The target is 2,4-dihydroxyhept-2-ene-1,7-dioic acid aldolase from Paracoccus, or possibly one domain of it. The site is a mostly helical surface where histidines, lysines and arginines lie beside hydrophobic patches.

Target sequence: MRMTADFPTARAAALTGTMAKHFGHKIPVTHDDRLAVLTFEMGVARIEAQDASLHLTLEAADTESLERLRAVIESHLMRFAHREEPAPPAWTPPA

Starting design, a 91-residue minibinder: SRELEELQQSGYSNDLYGDYLPSEEEVREALRKMKRLVKRAKRDPEIRKEYLEVLDMYMNLLSYAIKKTGSEELKRLLREFEKLYEEVKRQ

Backbone model:
Amino acid sequence: MRMTADFPTARAAALTGTMAKHFGHKIPVTHDDRLAVLTFEMGVARIEAQDASLHLTLEAADTESLERLRAVIESHLMRFAHREEPAPPAWTPPA
Amino acid sequence: SRELEELQQSGYSNDLYGDYLPSEEEVREALRKMKRLVKRAKRDPEIRKEYLEVLDMYMNLLSYAIKKTGSEELKRLLREFEKLYEEVKRQ
């Protein structure tokens, strides 16, 4: 099962790094300047920094796990980008 | 830098899945540590980049916490982080 979204932001690289470092002491994380891969118990999140957005890809075994993962990723991004007053990511339906 | 990585962790300790708000004391401690690192950040471009990222993180967390609590102390602390950001960004 997979969901994707684009998250507009002027601070894509900074948010990618913040997400990676925040979770990296708690779960397996790989990252560089443009990509973070976060491996949770319920699934895997990919955060790809674009010039003016993040491209987000979530994968999990079932819809319940996928929705739990979405909630974690979305809530943290909304906090870490709070000063930009972002809209929540527009997720594609689970497929 | 390990010191800067630890500061990023401190802002989020014990909050893997939840909605975490830093305490005023945690924010004051982070500010003290950031002040001790300012000379290194001005001198070293790689440390400067990382330093500005940590400040950006704290400024966003504080903005969120101020909206939720209305704390005047957090507003004061936010201004201190903003001053450090401007001081270092000018390098």
């Amino acid at each position: 099962m997979r969901m994707t979204a684009d998250f507009p932001t002027a601070r894509a690289a900074a948010l990618t790094g913040t997400m990676a470092k925040h979770f990296g002491h708690k779960i397996p994380v790989t990252h560089d300047d443009r990509l973070a891969v976060l491996t949770f118990e319920m699934g895997v999140a990919r955060i790809e920094a674009q010039d003016a957005s993040l491209h987000l890809t979530l994968e999990a075994a079932d819809t319940e796990s996928l929705e739990r993962l979405r909630a974690v990723i979305e809530s943290h991004l909304m906090r870490f980008a709070h000063r930009e007053e972002p809209a929540p990511p527009a997720w594609t339906p689970p497929a | 830098s390990r010191e800067l990585e630890e500061l990023q962790q401190s802002g989020y300790s014990n909050d893997l899945y939840g909605d975490y708000l830093p305490s005023e004391e945690e924010v004051r401690e982070a500010l003290r540590k950031m002040k001790r690192l300012v000379k290194r950040a001005k001198r070293d471009p790689e440390i400067r980049k990382e330093y500005l990222e940590v400040l950006d993180m704290y400024m966003n967390l504080l903005s969120y916490a101020i909206k939720k609590t209305g704390s005047e102390e957090l507003k004061r602390l936010l201004r201190e982080f903003e001053k450090l950001y401007e001081e270092v960004k000018r390098q």

All structures and outcomes here come from a structural model and have not been checked by experiment.

At the start, the binder's first helix lay against target Lys21 and His25, and the following loop placed Tyr17 on target Phe40, Met42 and Val72. Its third helix ran from target Lys21 and Arg11 to the stretch from Arg79 to Arg83.

Round 1 tried Tyr20Glu/Asn60Tyr. Loop residue Tyr20 had a backbone hydrogen bond with target Arg79. Asn60, in the third helix, packed against the target and hydrogen-bonded to its backbone at Phe80, His82 and Arg83. The result was a large predicted loss, and the pair was dropped. The variant could not be placed reliably. A bulky ring probably cannot reproduce the bonds of the asparagine amide, though neither mutation was tested alone.

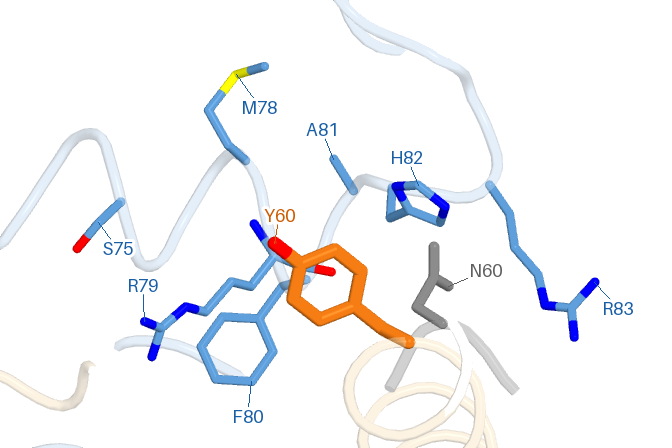
Asn60Tyr near target Arg79, Phe80, His82 and Arg83, with the old side chain in gray, the new one in orange and target residues in blue. Only one of the repeated predictions is pictured each time, with dashes for its possible hydrogen bonds; the description keeps to bonds found in a majority of the models.

Round 2 made Leu16Pro in the loop, where leucine rested against target Phe23 and Lys26. Predicted binding was about the same, so the starting design stayed. Proline kept only the Lys26 contact, and binder Asp15 lost its salt bridge to target Arg79, suggesting that the lost contacts contributed little.

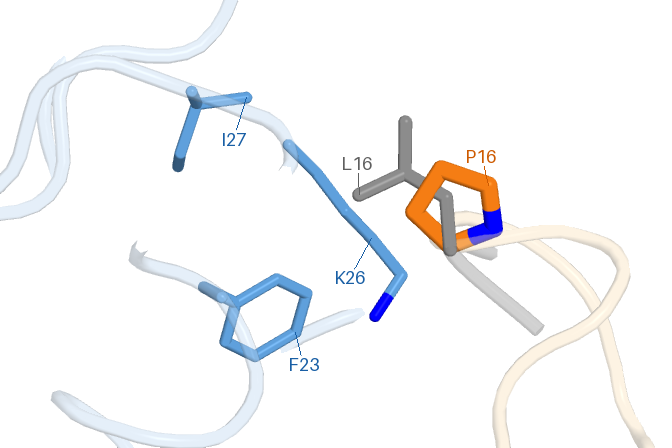
Leu16Pro beside target Phe23, Lys26 and Ile27.

Round 3 changed the same loop with Ser10Gly/Tyr20Gly. Ser10 had no consistent contact, while Tyr20 had its backbone bond with target Arg79. The calculation favored this variant, which became the best design so far. Gly10 only grazed target His22, and the loop lost several contacts, mostly with Arg79. However, binder Gln8 and Tyr64 gained backbone hydrogen bonds with target His22 and His82, respectively, and binder Lys49 formed a salt bridge with target Asp33. A more flexible loop may have let the helices settle, although the two glycines' roles cannot be separated.

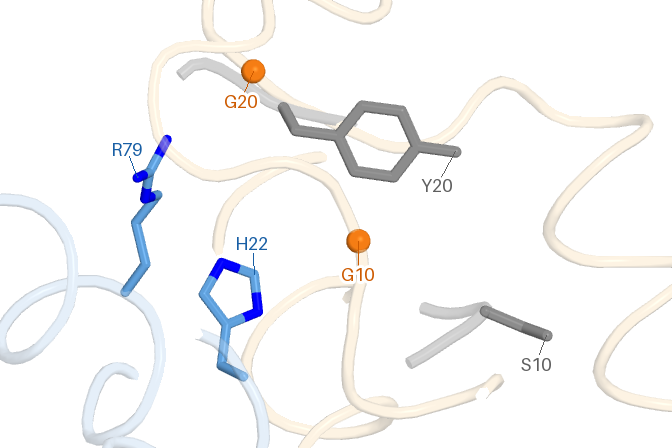
Ser10Gly/Tyr20Gly with target His22 and Arg79.

Round 4 introduced Tyr64Lys in the third helix. The tyrosine lay against target Arg79 and His82 and had a backbone bond with the latter. The mutation was predicted to weaken binding greatly and was discarded. No dependable pose emerged, plausibly because lysine removed a flat packing surface and brought positive charge next to an arginine.

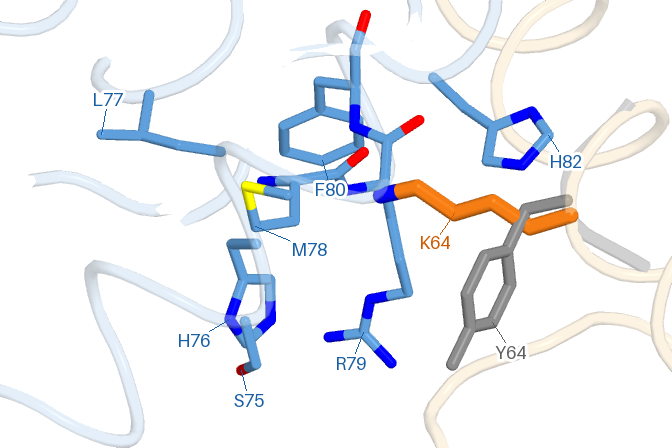
Tyr64Lys, laid onto the earlier design's pose, near target His76, Arg79, Phe80 and His82.

Round 5 tested Gly11Ala at a loop position with no lasting target contact. It was inferior by the score, and glycine stayed. Alanine made no steady contact either. Binder Tyr12 gained packing with target Phe80, and binder Ser63 switched its hydrogen bond from target His82 to Arg83, but both backbone bonds gained in round 3 disappeared. The loop may need a conformation that glycine adopts more easily.

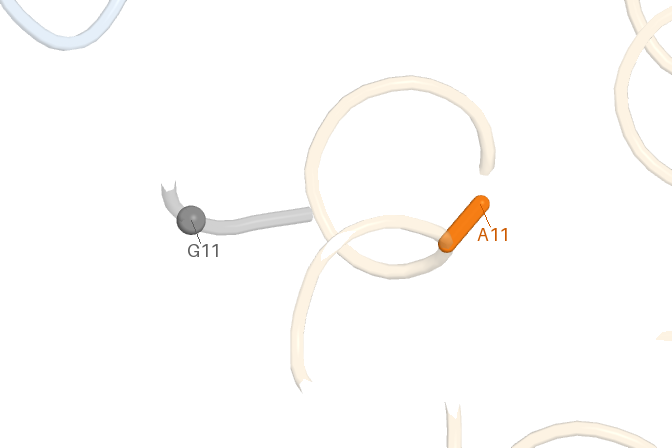
Gly11Ala, with the old binder laid onto the new pose and no target residue close enough to draw.

Round 6 combined Gln9Tyr/Ser63Glu. Gln9, in the first helix, touched target His25, while Ser63, in the third, hydrogen-bonded to target His82 and sat against it and Arg83. The variant was expected to be a weaker binder and was set aside. Tyr9 shifted to target His22, and Glu63 formed a salt bridge with Arg83 but left His82. The helix contacts gained in round 3 also went, which probably outweighed the new charge pair.

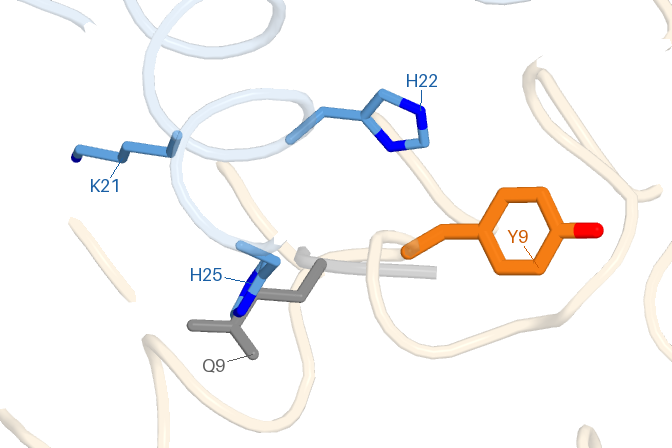
Gln9Tyr near target Lys21, His22 and His25.

Round 7 made Gln8Met in the first helix, where glutamine lay along target Lys21 and had a backbone bond with His22. This brought a predicted gain and was carried forward. Methionine kept both contacts, while binder Gly18 gained a backbone bond with target His76 and binder Lys49 lost its salt bridge. A long nonpolar side chain likely suits the hydrocarbon part of Lys21 better than an amide does.

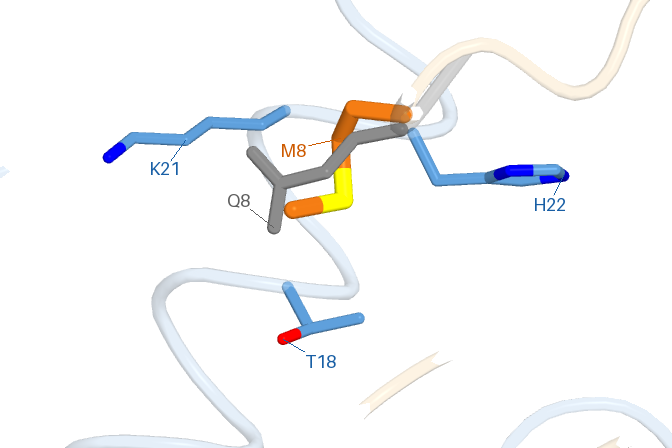
Gln8Met beside target Thr18, Lys21 and His22.

Round 8 tried Asp15Trp in the loop, where the aspartate no longer had a steady partner. The calculation disfavored it, so it was not kept. Tryptophan merely brushed target His22 and His76. Binder Leu61 reached target Arg79, but binder Gln9, Gly18 and Ser63 each lost a hydrogen bond. The ring seems to have disturbed the fit without finding a pocket.

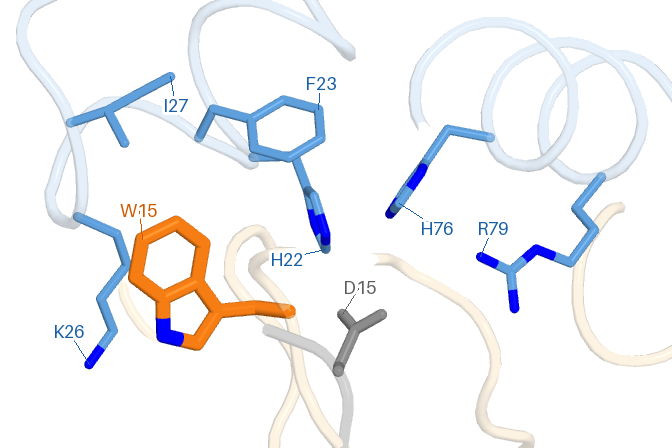
Asp15Trp near target His22, Phe23, Lys26, His76 and Arg79.

Round 9 tested Asp15Asn/Glu53Trp, changing that same loop residue and a third-helix glutamate that formed a salt bridge with target Lys21. A predicted loss left the best design so far unchanged. Asn15 found no partner, Trp53 lay against target Gly17 and Lys21, and binder Gly18 lost its bond with target His76. Tryptophan may have been too bulky against the target helix, but Asn15 could also have been responsible.

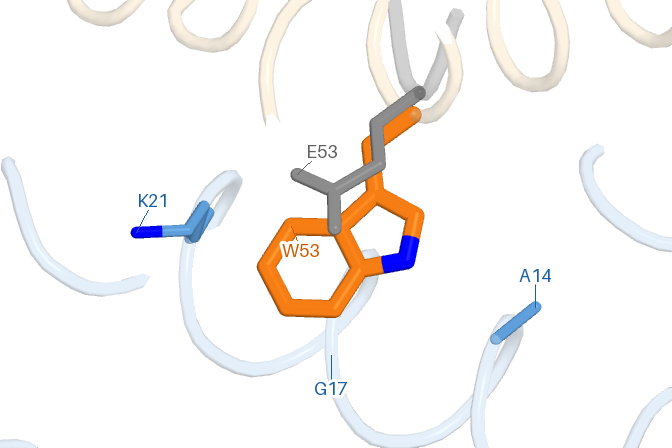
Glu53Trp beside target Ala14, Gly17 and Lys21.

Round 10 introduced Gln9Trp/Ser63Thr. Gln9 now packed against target His25 and hydrogen-bonded with both it and Lys26, while Ser63 still bonded to target His82. The pair was predicted to weaken binding and was dropped. Trp9 stayed on His25 but traded those bonds for a backbone bond with target His22. Thr63 kept its packing without the hydrogen bond, and binder Tyr64 and Lys67 each lost a contact with His82. Either position may depend on a precise polar fit.

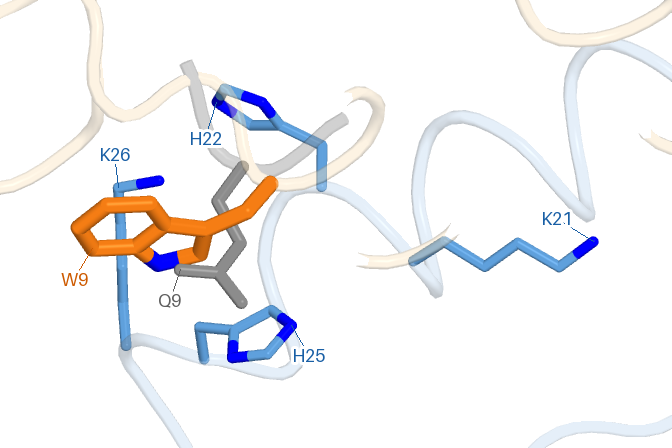
Gln9Trp near target Lys21, His22, His25 and Lys26.

Round 11 made Met8Ser, replacing the methionine that contacted target Lys21 and His22. By the score it was inferior, and methionine stayed. Serine still touched Lys21, but the backbone bond with His22 went, as did binder Gln9's bond with target Lys26. A short polar side chain probably gives this helix too little support.

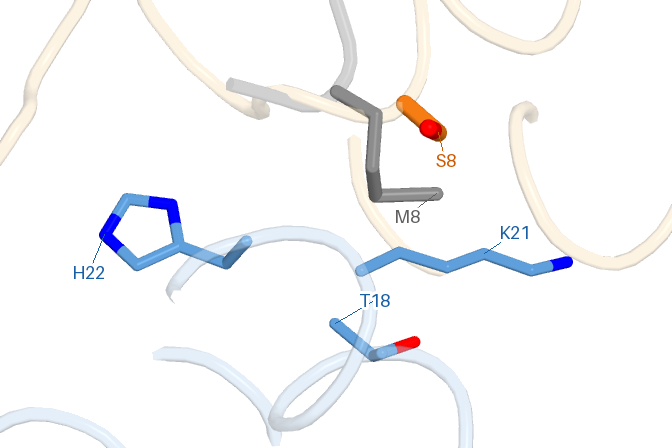
Met8Ser beside target Thr18, Lys21 and His22.

Round 12 tried Met8Glu at the same contact with target Lys21 and His22. This variant was also expected to bind more weakly and was rejected. Glutamate kept both contacts but formed no salt bridge with the lysine, and binder Gly18 and Tyr64 lost backbone bonds. Together with glutamine and serine, it pointed to a preference for nonpolar packing here.

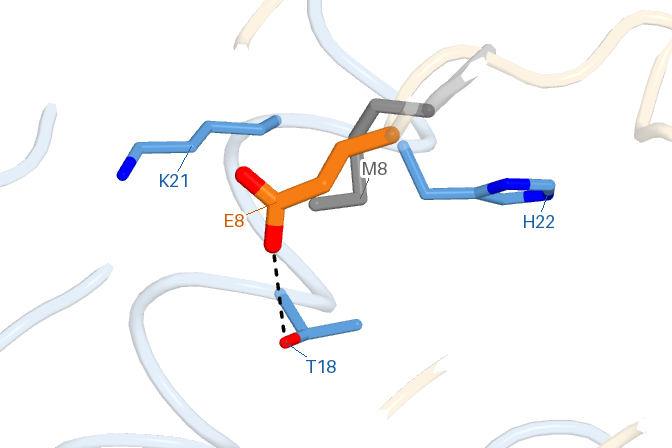
Met8Glu beside target Thr18, Lys21 and His22.

Round 13 tested Glu53Leu, replacing the third helix's salt-bridge partner for target Lys21. It was predicted to strengthen binding and became the best design so far. Leucine settled against target Ala14, Gly17 and Lys21, although binder Gly18 lost its bond with target His76. Alanine and glycine leave a shallow nonpolar patch on a helix, and covering it was apparently worth more than an exposed ion pair. The tryptophan of round 9 had not packed against Ala14.

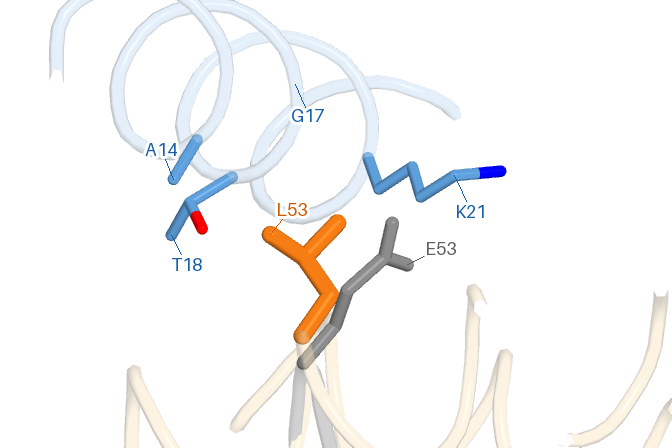
Glu53Leu with target Ala14, Gly17, Thr18 and Lys21.

Round 14 made Glu50Ala in the third helix, where glutamate only skimmed target Lys21. The prediction hardly moved, and the mutation was not adopted. Alanine had no steady contact, and a backbone bond that binder Gly20 had by then formed with target Arg79 disappeared. The glutamate seemed to add little at this edge of the interface.

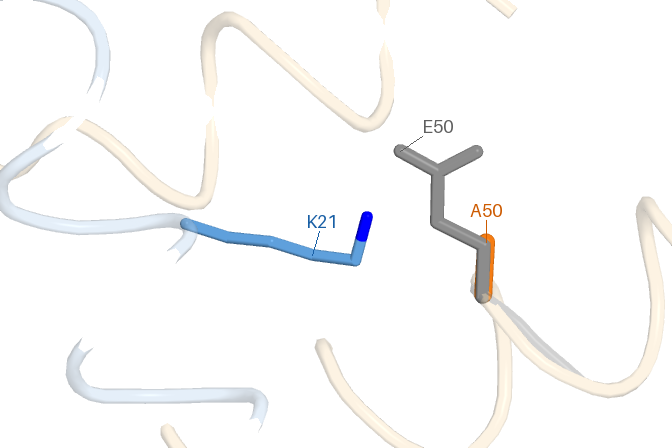
Glu50Ala near target Lys21.

Round 15 combined Leu61Phe/Ser63Tyr in the third helix. Leu61 rested on target Phe80, and Ser63 sat against target His82 and Arg83. The calculation strongly disfavored the pair, which was discarded. The model found no trustworthy placement. Larger rings may have crowded a closely fitted surface, but either mutation could have been the cause.

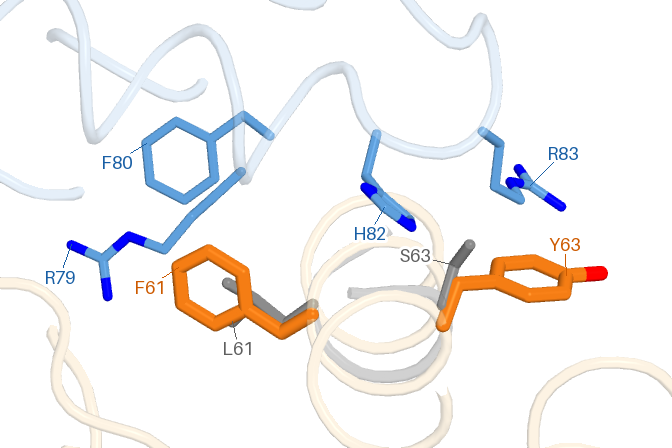
Leu61Phe/Ser63Tyr near target Arg79, Phe80, His82 and Arg83.

Round 16 tried Gln9His/Glu50Lys. Gln9 lay against target His25 and had backbone bonds with His22 and Lys26, while Glu50 lightly touched target Lys21. The predicted loss was large, and neither mutation was kept. His9 retained the His25 packing and Lys26 bond, and hydrogen-bonded to His25 instead of His22. Lys50 made no stable contact. These modest changes do not explain the size of the loss, though repulsion between Lys50 and target Lys21 is possible.

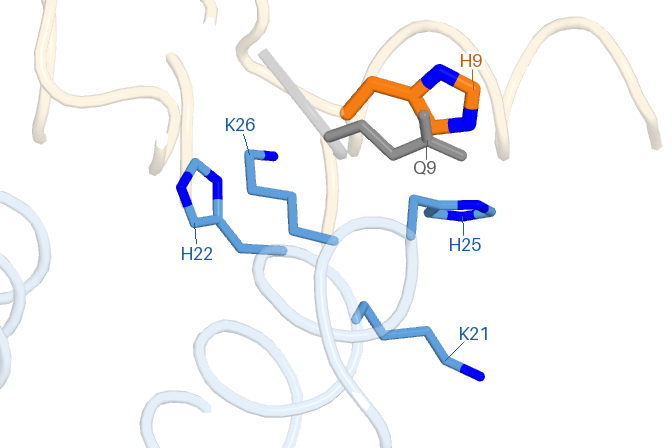
Gln9His near target Lys21, His22, His25 and Lys26.

Round 17 tested Leu16Pro/Asp19Ala in the loop. Leu16 now only grazed target Lys26, and Asp19 had a backbone bond with target Arg79. The variant was expected to be a stronger binder and was kept. Pro16 remained marginal, while Ala19 preserved the bond and nestled against target Ser75, His76 and Arg79. Binder Tyr17 gained contact with target Ile27, and binder Gly18 regained its bond with His76, while Tyr17 and Gly20 lost backbone bonds. Since proline alone was neutral in round 2, alanine's close packing is the likelier cause, but that test used an earlier design.

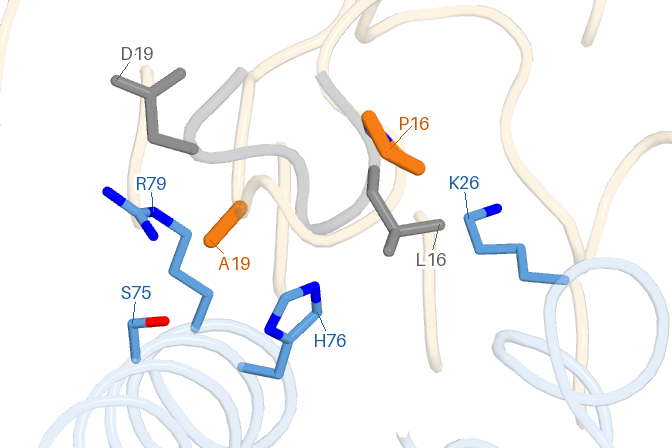
Leu16Pro/Asp19Ala with target Lys26, Ser75, His76 and Arg79.

That variant was the overall best, carrying Gln8Met/Ser10Gly/Leu16Pro/Asp19Ala/Tyr20Gly/Glu53Leu. It was far superior to the start by the score, and its interface was predicted with confidence.

Final sequence: SRELEELMQGGYSNDPYGAGLPSEEEVREALRKMKRLVKRAKRDPEIRKEYLLVLDMYMNLLSYAIKKTGSEELKRLLREFEKLYEEVKRQ

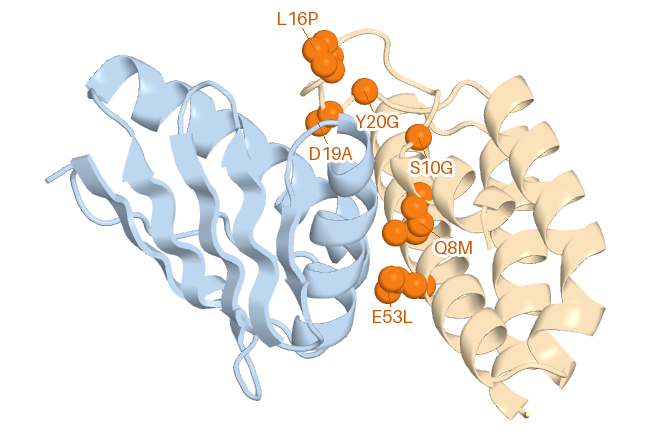
The final complex, with the target in pale blue, the binder in pale orange and side chains that differ from the start as orange spheres.

For this target, the predictions favored a third helix fitted closely to the stretch from target Arg79 to Arg83. On the binder, that meant an amide at Asn60 to bond to the target backbone, a small hydroxyl at Ser63, an aromatic ring at Tyr64, and nonpolar Met57 and Leu61 against target Phe80. Binder Tyr17 covered the hydrophobic patch around target Phe40, and binder Asp56 and Glu82 paired with target Arg11 and Arg83, although these three positions and Met57 were never varied.

Near target Lys21, the calculation preferred medium-sized nonpolar residues, Met8 and Leu53, over glutamates of complementary charge. In the binder's loop it favored small residues, with glycines at 10, 11 and 20 and alanine at 19. The changes to avoid, by these predictions, were polar residues at 8, tryptophan at 15 and lysine at 64. Every variant that replaced Gln9, Asn60, Leu61 or Ser63 was also disfavored, though each carried two mutations and so could not isolate the cause.